# Side-chain swaps in a minibinder against a Pseudomonas adhesin

A histidine stands out among the largely nonpolar residues of a β-strand in the target, an adhesin from Pseudomonas. Its ring can both pack against other side chains and form hydrogen bonds. A 70-residue minibinder pairs its first strand with this target strand and rests its helices alongside. All structures here are predicted, and each binding outcome is computed from the modelled interface, not measured.

Target sequence: MMKIRSLFAATLLASSTAAFAAPVPFDLNVKAIVPSATGLAVWDNTGWSTSDLNMAYDHNVKDFKTVGGPLNIKGGTTAVKSYLVFEPKLLDASEVIDMEVKVGGVALKVGPAAAVDVATAAEATGGAIKEVQISAIEPATGYKEGSYAGAVHMMFESAPAAP

Starting binder: MLYVFLFIYLGTDGGTAVESAFTIEADDPEEALRQVARAYRRLRFPSPRARRRIERELRRFEEYFRELRR

Computed backbone of the complex, before any changes:
Amino acid sequence: MMKIRSLFAATLLASSTAAFAAPVPFDLNVKAIVPSATGLAVWDNTGWSTSDLNMAYDHNVKDFKTVGGPLNIKGGTTAVKSYLVFEPKLLDASEVIDMEVKVGGVALKVGPAAAVDVATAAEATGGAIKEVQISAIEPATGYKEGSYAGAVHMMFESAPAAP
Amino acid sequence: MLYVFLFIYLGTDGGTAVESAFTIEADDPEEALRQVARAYRRLRFPSPRARRRIERELRRFEEYFRELRR
Repeated sequence: MMKIRSLFAATLLASSTAAFAAPVPFDLNVKAIVPSATGLAVWDNTGWSTSDLNMAYDHNVKDFKTVGGPLNIKGGTTAVKSYLVFEPKLLDASEVIDMEVKVGGVALKVGPAAAVDVATAAEATGGAIKEVQISAIEPATGYKEGSYAGAVHMMFESAPAAP
Repeated sequence: MLYVFLFIYLGTDGGTAVESAFTIEADDPEEALRQVARAYRRLRFPSPRARRRIERELRRFEEYFRELRR
């Protein structure tokens, strides 16, 4: 299970100690880099991903503002791919707003078979910063008034360096 | 394969952040997603309101991972 180290955080969400994990303290925004000397690290160095992200509505364009922020990606000697675990949606009662998620300008797709490159091998080796952009997709019937919330579930993957 | 899973909570009128990142070492994507499902069940939310806002997503997430065993 688990998890490791680190703090997480550690627990992730959950810091420390183990099993149920210690409960994540309210008000604690801990950023942990989970190190791998030869592997993949992806982390948010500014804290945007664990802050209150608010997709503000822009009345001039009648659409929601894109949200997101910089994401650090460092891997070994292979490219880094990413995919969404399932469709990202904002929900309020029976209303749904779909979302688009881009990493470094590349739109992510759903499922491991549809993983897309988000950092080249060279970028991953040297370390790269890629902007995450999360935007609403207006339904054909337009936006309906409501208080929406949802989550984005991203997986990043890379092959380990050749031995 | 090496994997990092990142969960981001968001809303249109402000929301409570939930700690969101997990590192996973797994040989294949199915095992990686099983590890995510186990970690996901252990999430704690700072308030009942935060939990309710994403409760539907959590149920869908759990259903998705149960289907991965096919």

The histidine is target H153, and the paired stretch runs from target G150 to S158. Every swap is made in the binder, and each mutant is compared with the parent sequence, meaning the best design up to that point.

## 1. R60L

Binder R60, in the second helix, only grazes target F86 and E87. With leucine in its place, the mutant is predicted to bind more tightly and becomes the parent sequence. L60 rests against target F86, and a shift in pose lets binder E57 hydrogen-bond to target H153. A nonpolar side chain probably suits the phenyl ring better than a long, charged one.

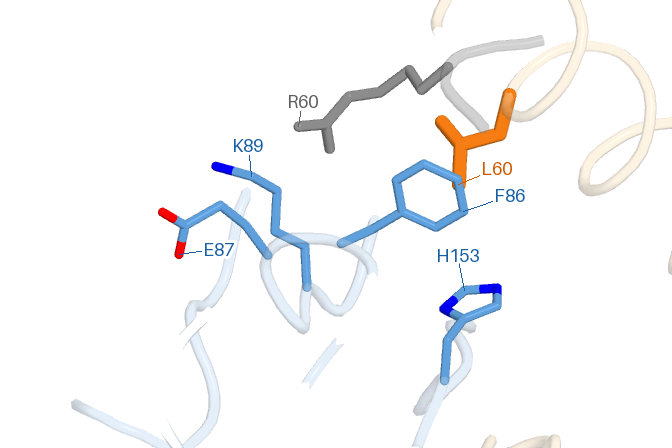
R60L is shown near target F86, E87 and H153, with the old side chain gray, the new one orange and target residues blue. Only one of the repeated predictions is pictured each time, with dashes for its possible hydrogen bonds; the text goes by what most predictions agree on, which may be fewer bonds.

## 2. T16V and A32G

Binder T16, in the loop after the first strand, brushes target D52, while binder A32, in the first helix, brushes target M155. Predicted affinity decreases sharply, and both swaps are dropped. No reliable pose emerges, so contacts cannot explain the loss. Glycine may loosen the helix, or valine may disturb the loop.

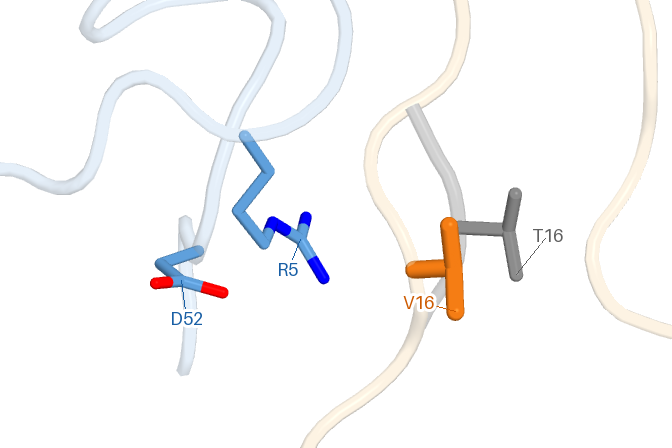
T16V is shown with target R5 and D52.

## 3. F5Y, L10Q and R44F

On the binder strand, F5 lies against target V85, H153 and M155, and L10 occupies a pocket formed by target L53, M55, L90, M99 and I134. Binder loop residue R44 skims target V24 and F26. This mutant is predicted to bind more weakly and is set aside. Y5 adds a hydrogen bond to target H153 and F44 reaches target P23, but Q10 loses target M55 and L90. Burying a polar amide is a plausible cost, although it is not tested alone.

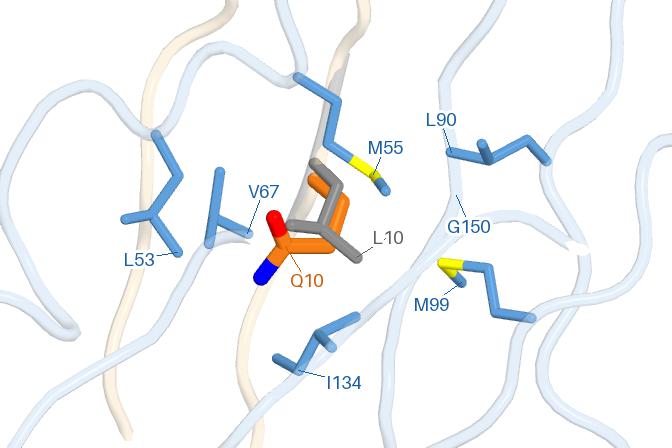
L10Q is shown among target L53, M55, L90, M99 and I134.

## 4. T12D and E57T

Binder loop residue T12 touches target F64 and hydrogen-bonds to the backbone of target Y148. Binder E57, in the second helix, touches and hydrogen-bonds to target H153. The calculation favors the pair, and both swaps carry forward. D12 trades the old contacts for a hydrogen bond to target S147, while T57 keeps the histidine bond. A shorter side chain may hold that bond at less cost in flexibility, but either swap could supply the gain.

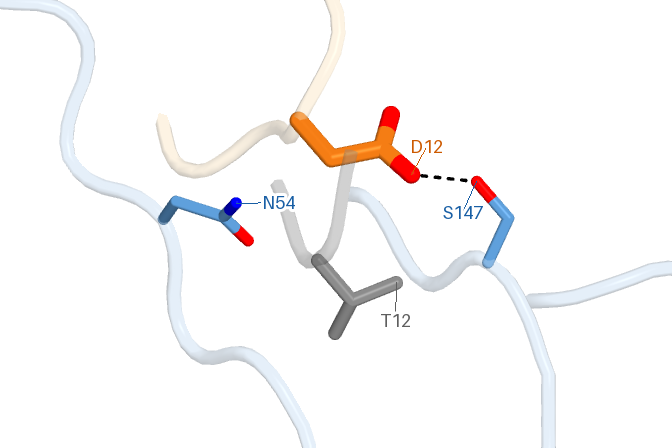
T12D is shown near target N54 and S147, with the old binder laid onto the new pose.

## 5. I8V

Binder strand residue I8 contacts target W48, I134 and M154 and pairs with the backbone of target V152. Predicted affinity is essentially unchanged, and the parent sequence stays. The pose shifts, leaving V8 in only marginal contact with target L53, I134, G150 and V152. The contacts do not explain why looser packing costs so little.

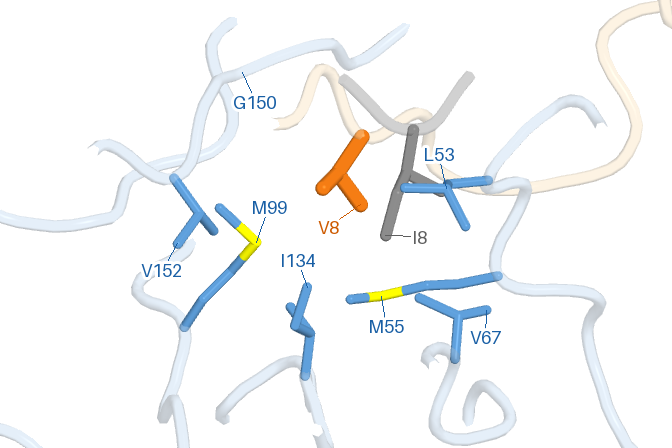
I8V is shown near target L53, I134, G150 and V152, with the old binder laid onto the new pose.

## 6. M1W, L10F and R42I

Binder M1 lies along target E157, S158 and A159, and binder L10 meets target L53, M55, L90 and M99. R42, in the binder's first helix, has no lasting target contact. The mutant is predicted to bind worse and is discarded. W1 keeps the same neighbors, and I42 gains none. F10 loses target L90 but reaches others, including V67 and V152. Since the pose moves, the added bulk may displace the strand more than it improves the fit.

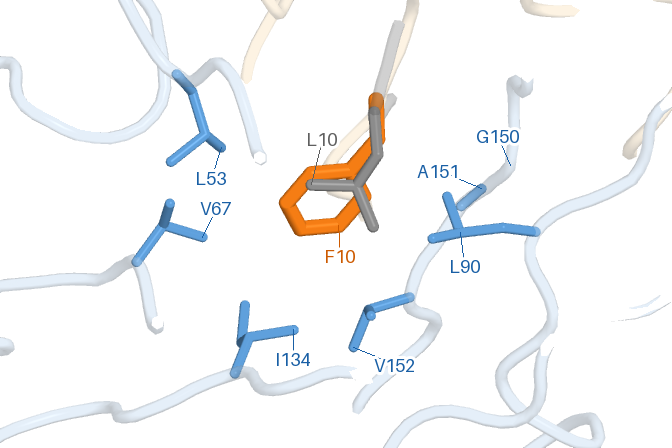
L10F is shown among target L53, V67, L90, I134 and V152.

## 7. Y3S and I8V

On the binder strand, Y3 covers target M155 and E157, and I8 meets target W48, I134 and M154. The calculation strongly disfavors this mutant, which has no dependable pose and is not kept. Because I8V alone is about neutral, loss of the tyrosine ring is the likelier cause, perhaps compounded by the smaller valine.

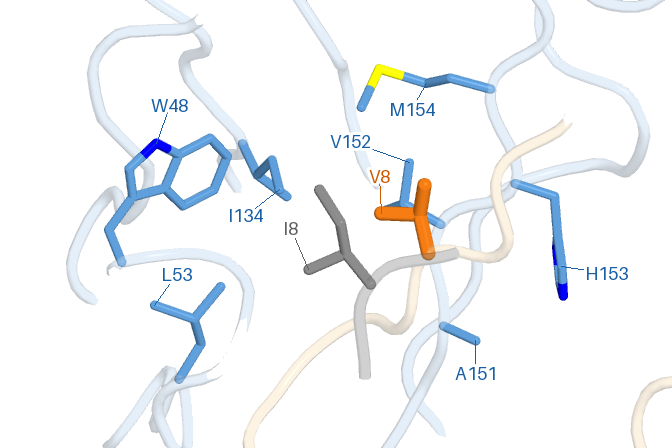
I8V is shown near target W48, I134 and M154, with the mutant laid onto the earlier design's pose.

## 8. L10I and L33N

Binder L10 sits among target L53, M55, L90 and M99, while binder L33, in the first helix, leans on target V85. A large decrease in predicted affinity leaves the parent sequence in place. I10 retains most pocket contacts and its backbone bond, but N33 hardly reaches target Y83 and V85 in the shifted pose. Asparagine is the more plausible liability, as it removes a nonpolar contact and may unsettle the helix.

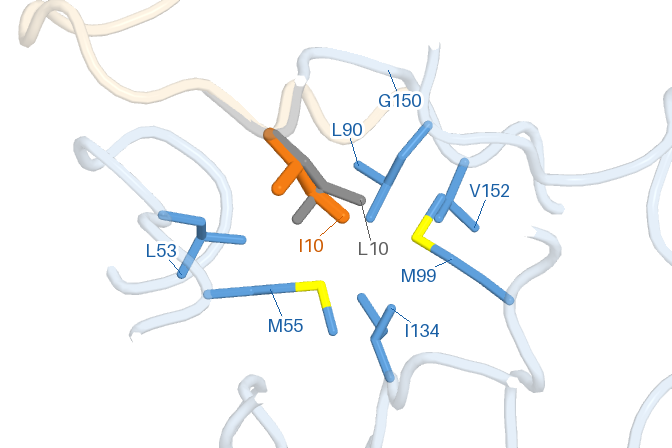
L10I is shown among target M55, L90, M99 and I134.

## 9. F5I

The ring of binder F5 spans target V85, H153 and M155. The isoleucine mutant is predicted to bind far more weakly, so phenylalanine stays. I5 keeps target V85 and M155 but loses H153. The pose also moves, separating binder F7 from target A151 and binder L10 from target L90. A short, branched side chain apparently cannot replace the broad ring against the histidine.

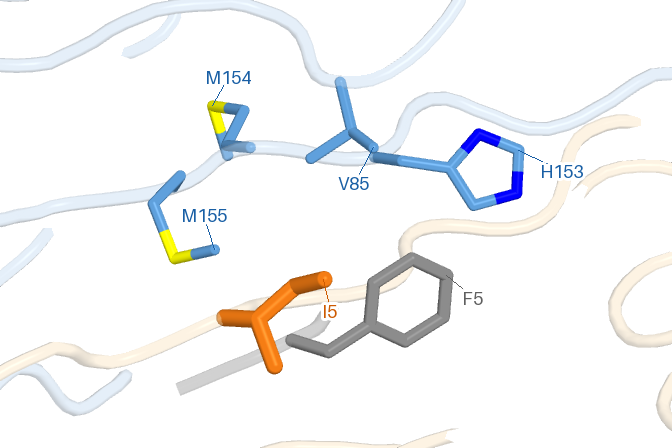
F5I is shown with target V85, H153 and M155.

## 10. L2S and R38E

Binder L2, near the start of the strand, touches target G39, L40 and P160, whereas R38, in the binder's first helix, makes no persistent contact. Predicted affinity increases, and both swaps enter the parent sequence. S2 retains target L40 and the backbone bond to target S158, and E38 remains off the interface. These contacts offer no clear reason for the gain.

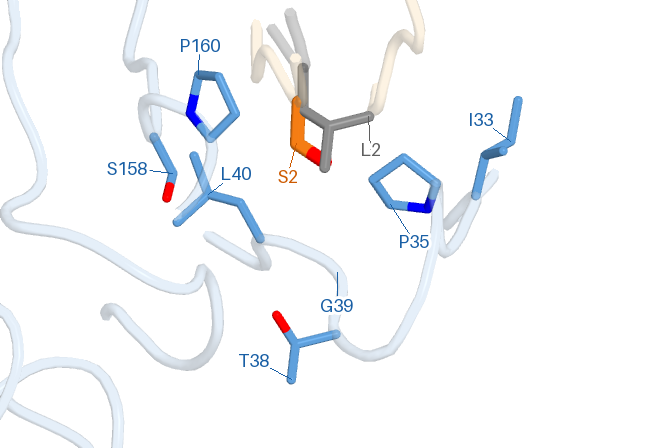
L2S is shown near target G39, L40, S158 and P160.

## 11. F5H and L10I

Binder F5 contacts target V85, H153 and M155, and binder L10 now contacts target L53, M55, M99 and I134. The combination is disfavored by the calculation and is dropped. H5 hydrogen-bonds to target H153 but loses V85, while I10 keeps its pocket neighbors and adds target L90. The likely cost lies at binder position 5, where a polar bond may not repay lost nonpolar packing.

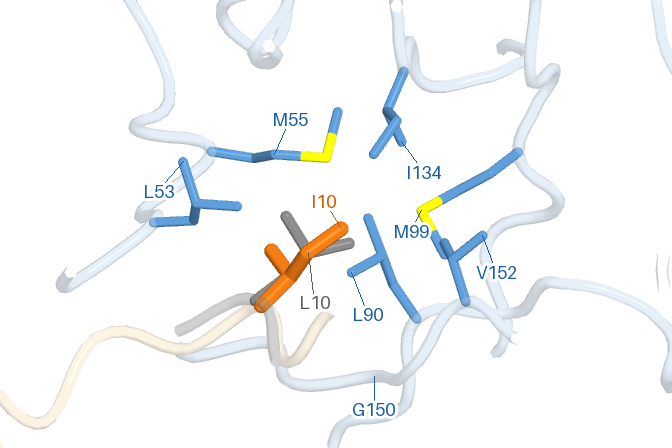
L10I is shown with target L53, M55, L90, M99 and I134.

## 12. V4L and F5H

Binder V4 touches target L40 and V42, while F5, on the other face of the binder strand, touches target V85, H153 and M155. The mutant is predicted to bind much worse, and neither swap is kept. No trustworthy pose is available to interpret. F5H is shared with the previous mutant and is therefore suspect, but its effect cannot be separated from that of V4L.

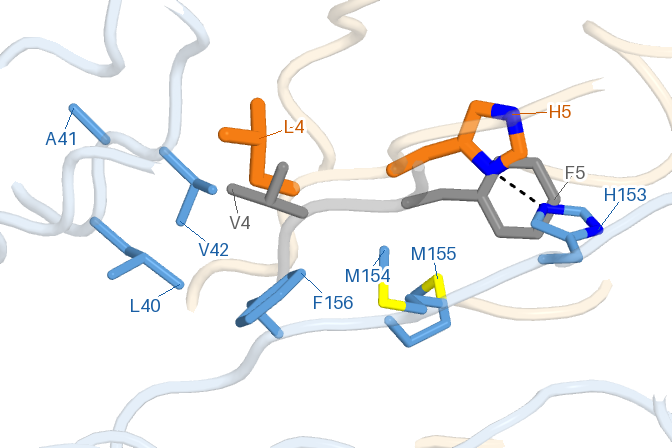
V4L and F5H are shown with target L40, V42, H153 and M155.

## 13. V4L, L10I and T16S

Binder V4 meets target L40 and V42, binder L10 meets target L53, M55, M99 and I134, and the backbone of binder T16 bonds to target D52. This mutant is predicted to bind better, and all three swaps carry forward.

L4 adds target A41 and F156, and I10 adds target L90 and G150. S16 hydrogen-bonds to the backbone of target T50, while binder G15 and A17 gain backbone bonds to target D52 and S49, respectively. Fuller aliphatic packing and a better-seated loop may both contribute.

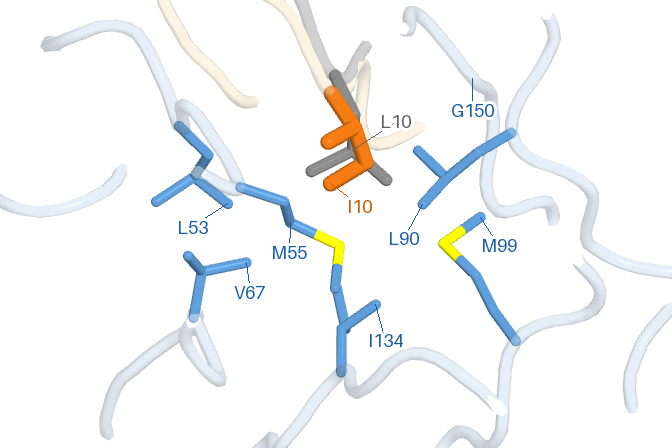
L10I is shown among target L53, M55, L90, M99 and G150.

## 14. S2N, L4W and I10H

Binder S2 pairs with the backbone of target S158. Binder L4 contacts target L40, A41, V42 and F156, and binder I10 fills the pocket around target M99. Predicted affinity decreases steeply, and the parent sequence is retained. N2 reaches target P160. W4 bonds to the backbone of target V42 but stops packing against target L40 and F156, and H10 packs only against target L53. Excess bulk at binder position 4 and polarity at position 10 are both plausible causes.

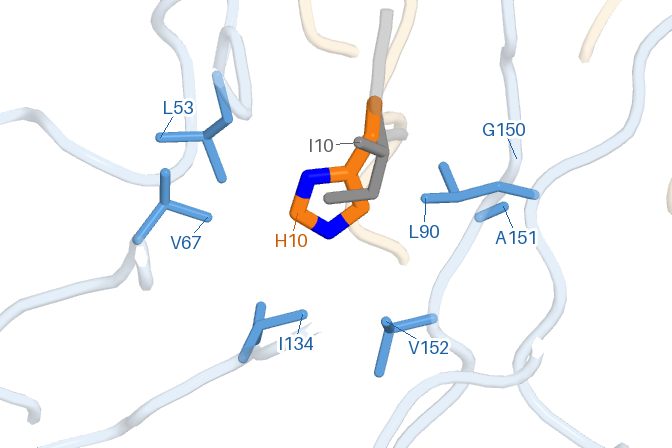
I10H is shown with target L53, V67, L90 and I134.

## 15. L4N, I10L and A17V

Binder L4 sits between target L40 and F156, binder I10 occupies the pocket around target M99, and binder loop residue A17 pairs with the backbone of target S49 and S51. The calculation heavily disfavors the mutant, so it is discarded. N4 packs only against target V42, and V17 exchanges its backbone bonds for contact with target L28. L10 keeps most pocket contacts and served in earlier parent sequences, so the polar N4 or the displaced loop more likely explains the loss.

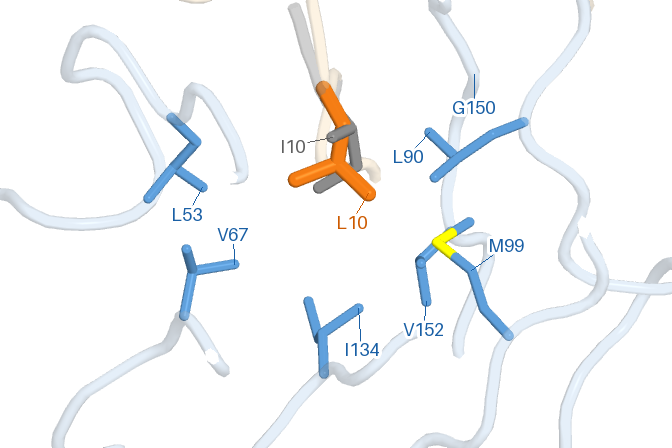
I10L is shown among target L53, L90, M99 and I134.

## 16. I8V and Y9N

On the binder strand, I8 touches target I134 and M154, and Y9 lies over target A149. The mutant is predicted to bind much more weakly and is not carried forward. V8 moves to target W48 and L53, N9 makes only glancing contacts, and the binder loop loses bonds to target T50 and D52. Asparagine, a poor strand former, is the likelier cause, though I8V was tested alone only in an earlier parent sequence.

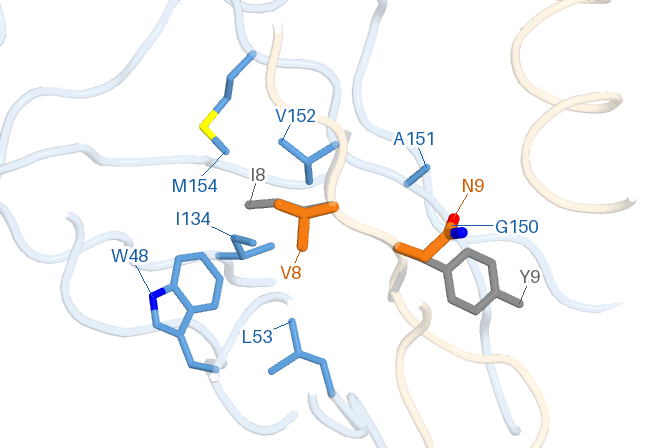
I8V and Y9N are shown with target W48, L53, I134 and M154.

## 17. S20N, A21S and P29S

In the binder's second strand, S20 skims target F26 and A21 rests against it. Binder P29, in the first helix, touches target P112. Predicted affinity decreases greatly, and the swaps are dropped. N20 and S21 have no stable target contacts, although S29 keeps target P112 and bonds to target Y83. The pose shifts, and binder L4 loses target L40. Added polarity may disrupt these outlying nonpolar contacts, but no single swap can be blamed.

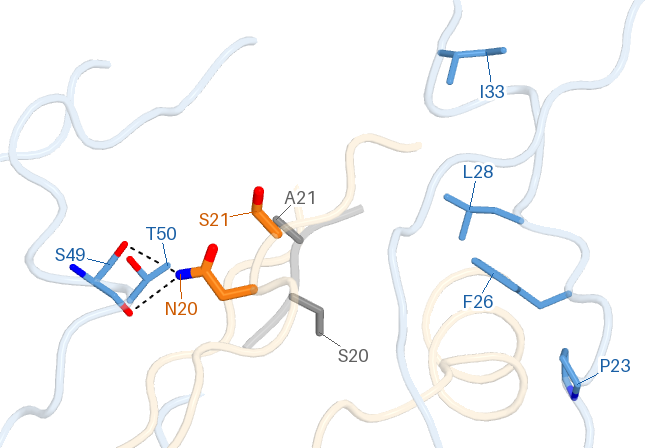
A21S and S20N are shown near target P23, F26 and L28.

## The resulting design and what the target favors

Mutant 13 is the best design overall. It carries L2S, V4L, L10I, T12D, T16S, R38E, E57T and R60L, has a confidently modelled interface, and is predicted to bind far more tightly than the starting binder.

Final binder: MSYLFLFIYIGDDGGSAVESAFTIEADDPEEALRQVAEAYRRLRFPSPRARRRIERTLRLFEEYFRELRR

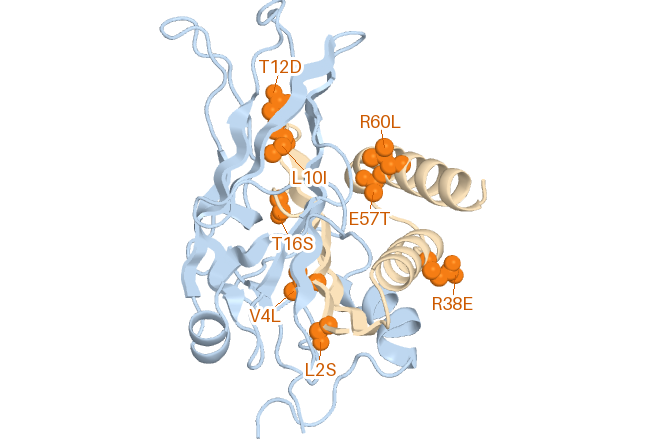
The final complex is shown with the target pale blue, the binder pale orange and side chains that differ from the start as orange spheres.

The predictions favor a binder strand whose positions 2, 4, 6, 8 and 10 pair with the backbone of target S158, F156, M154, V152 and G150, respectively. Serine suffices at binder position 2. The others suit medium-sized aliphatic side chains, with leucine at 4 and 6 and isoleucine at 8 and 10 in the best design. On the opposite face, the calculation favors keeping aromatic rings at binder positions 3, 5 and 9, most clearly F5 against target V85, H153 and M155.

Beyond that strand, the favored binder has small loop residues at 15 to 17 that bond along target S49 to D52, a hydrogen-bonding partner for target H153 at position 57, and leucines at 33 and 60 against target V85 and F86.

The predictions argue against polar swaps at binder positions 3, 4, 5, 9, 10, 21 and 33, and against large rings at 4 and 10, although this evidence comes from combined swaps. Mutants that gain a hydrogen bond while giving up nonpolar packing at binder position 4, 5 or 10 are repeatedly disfavored.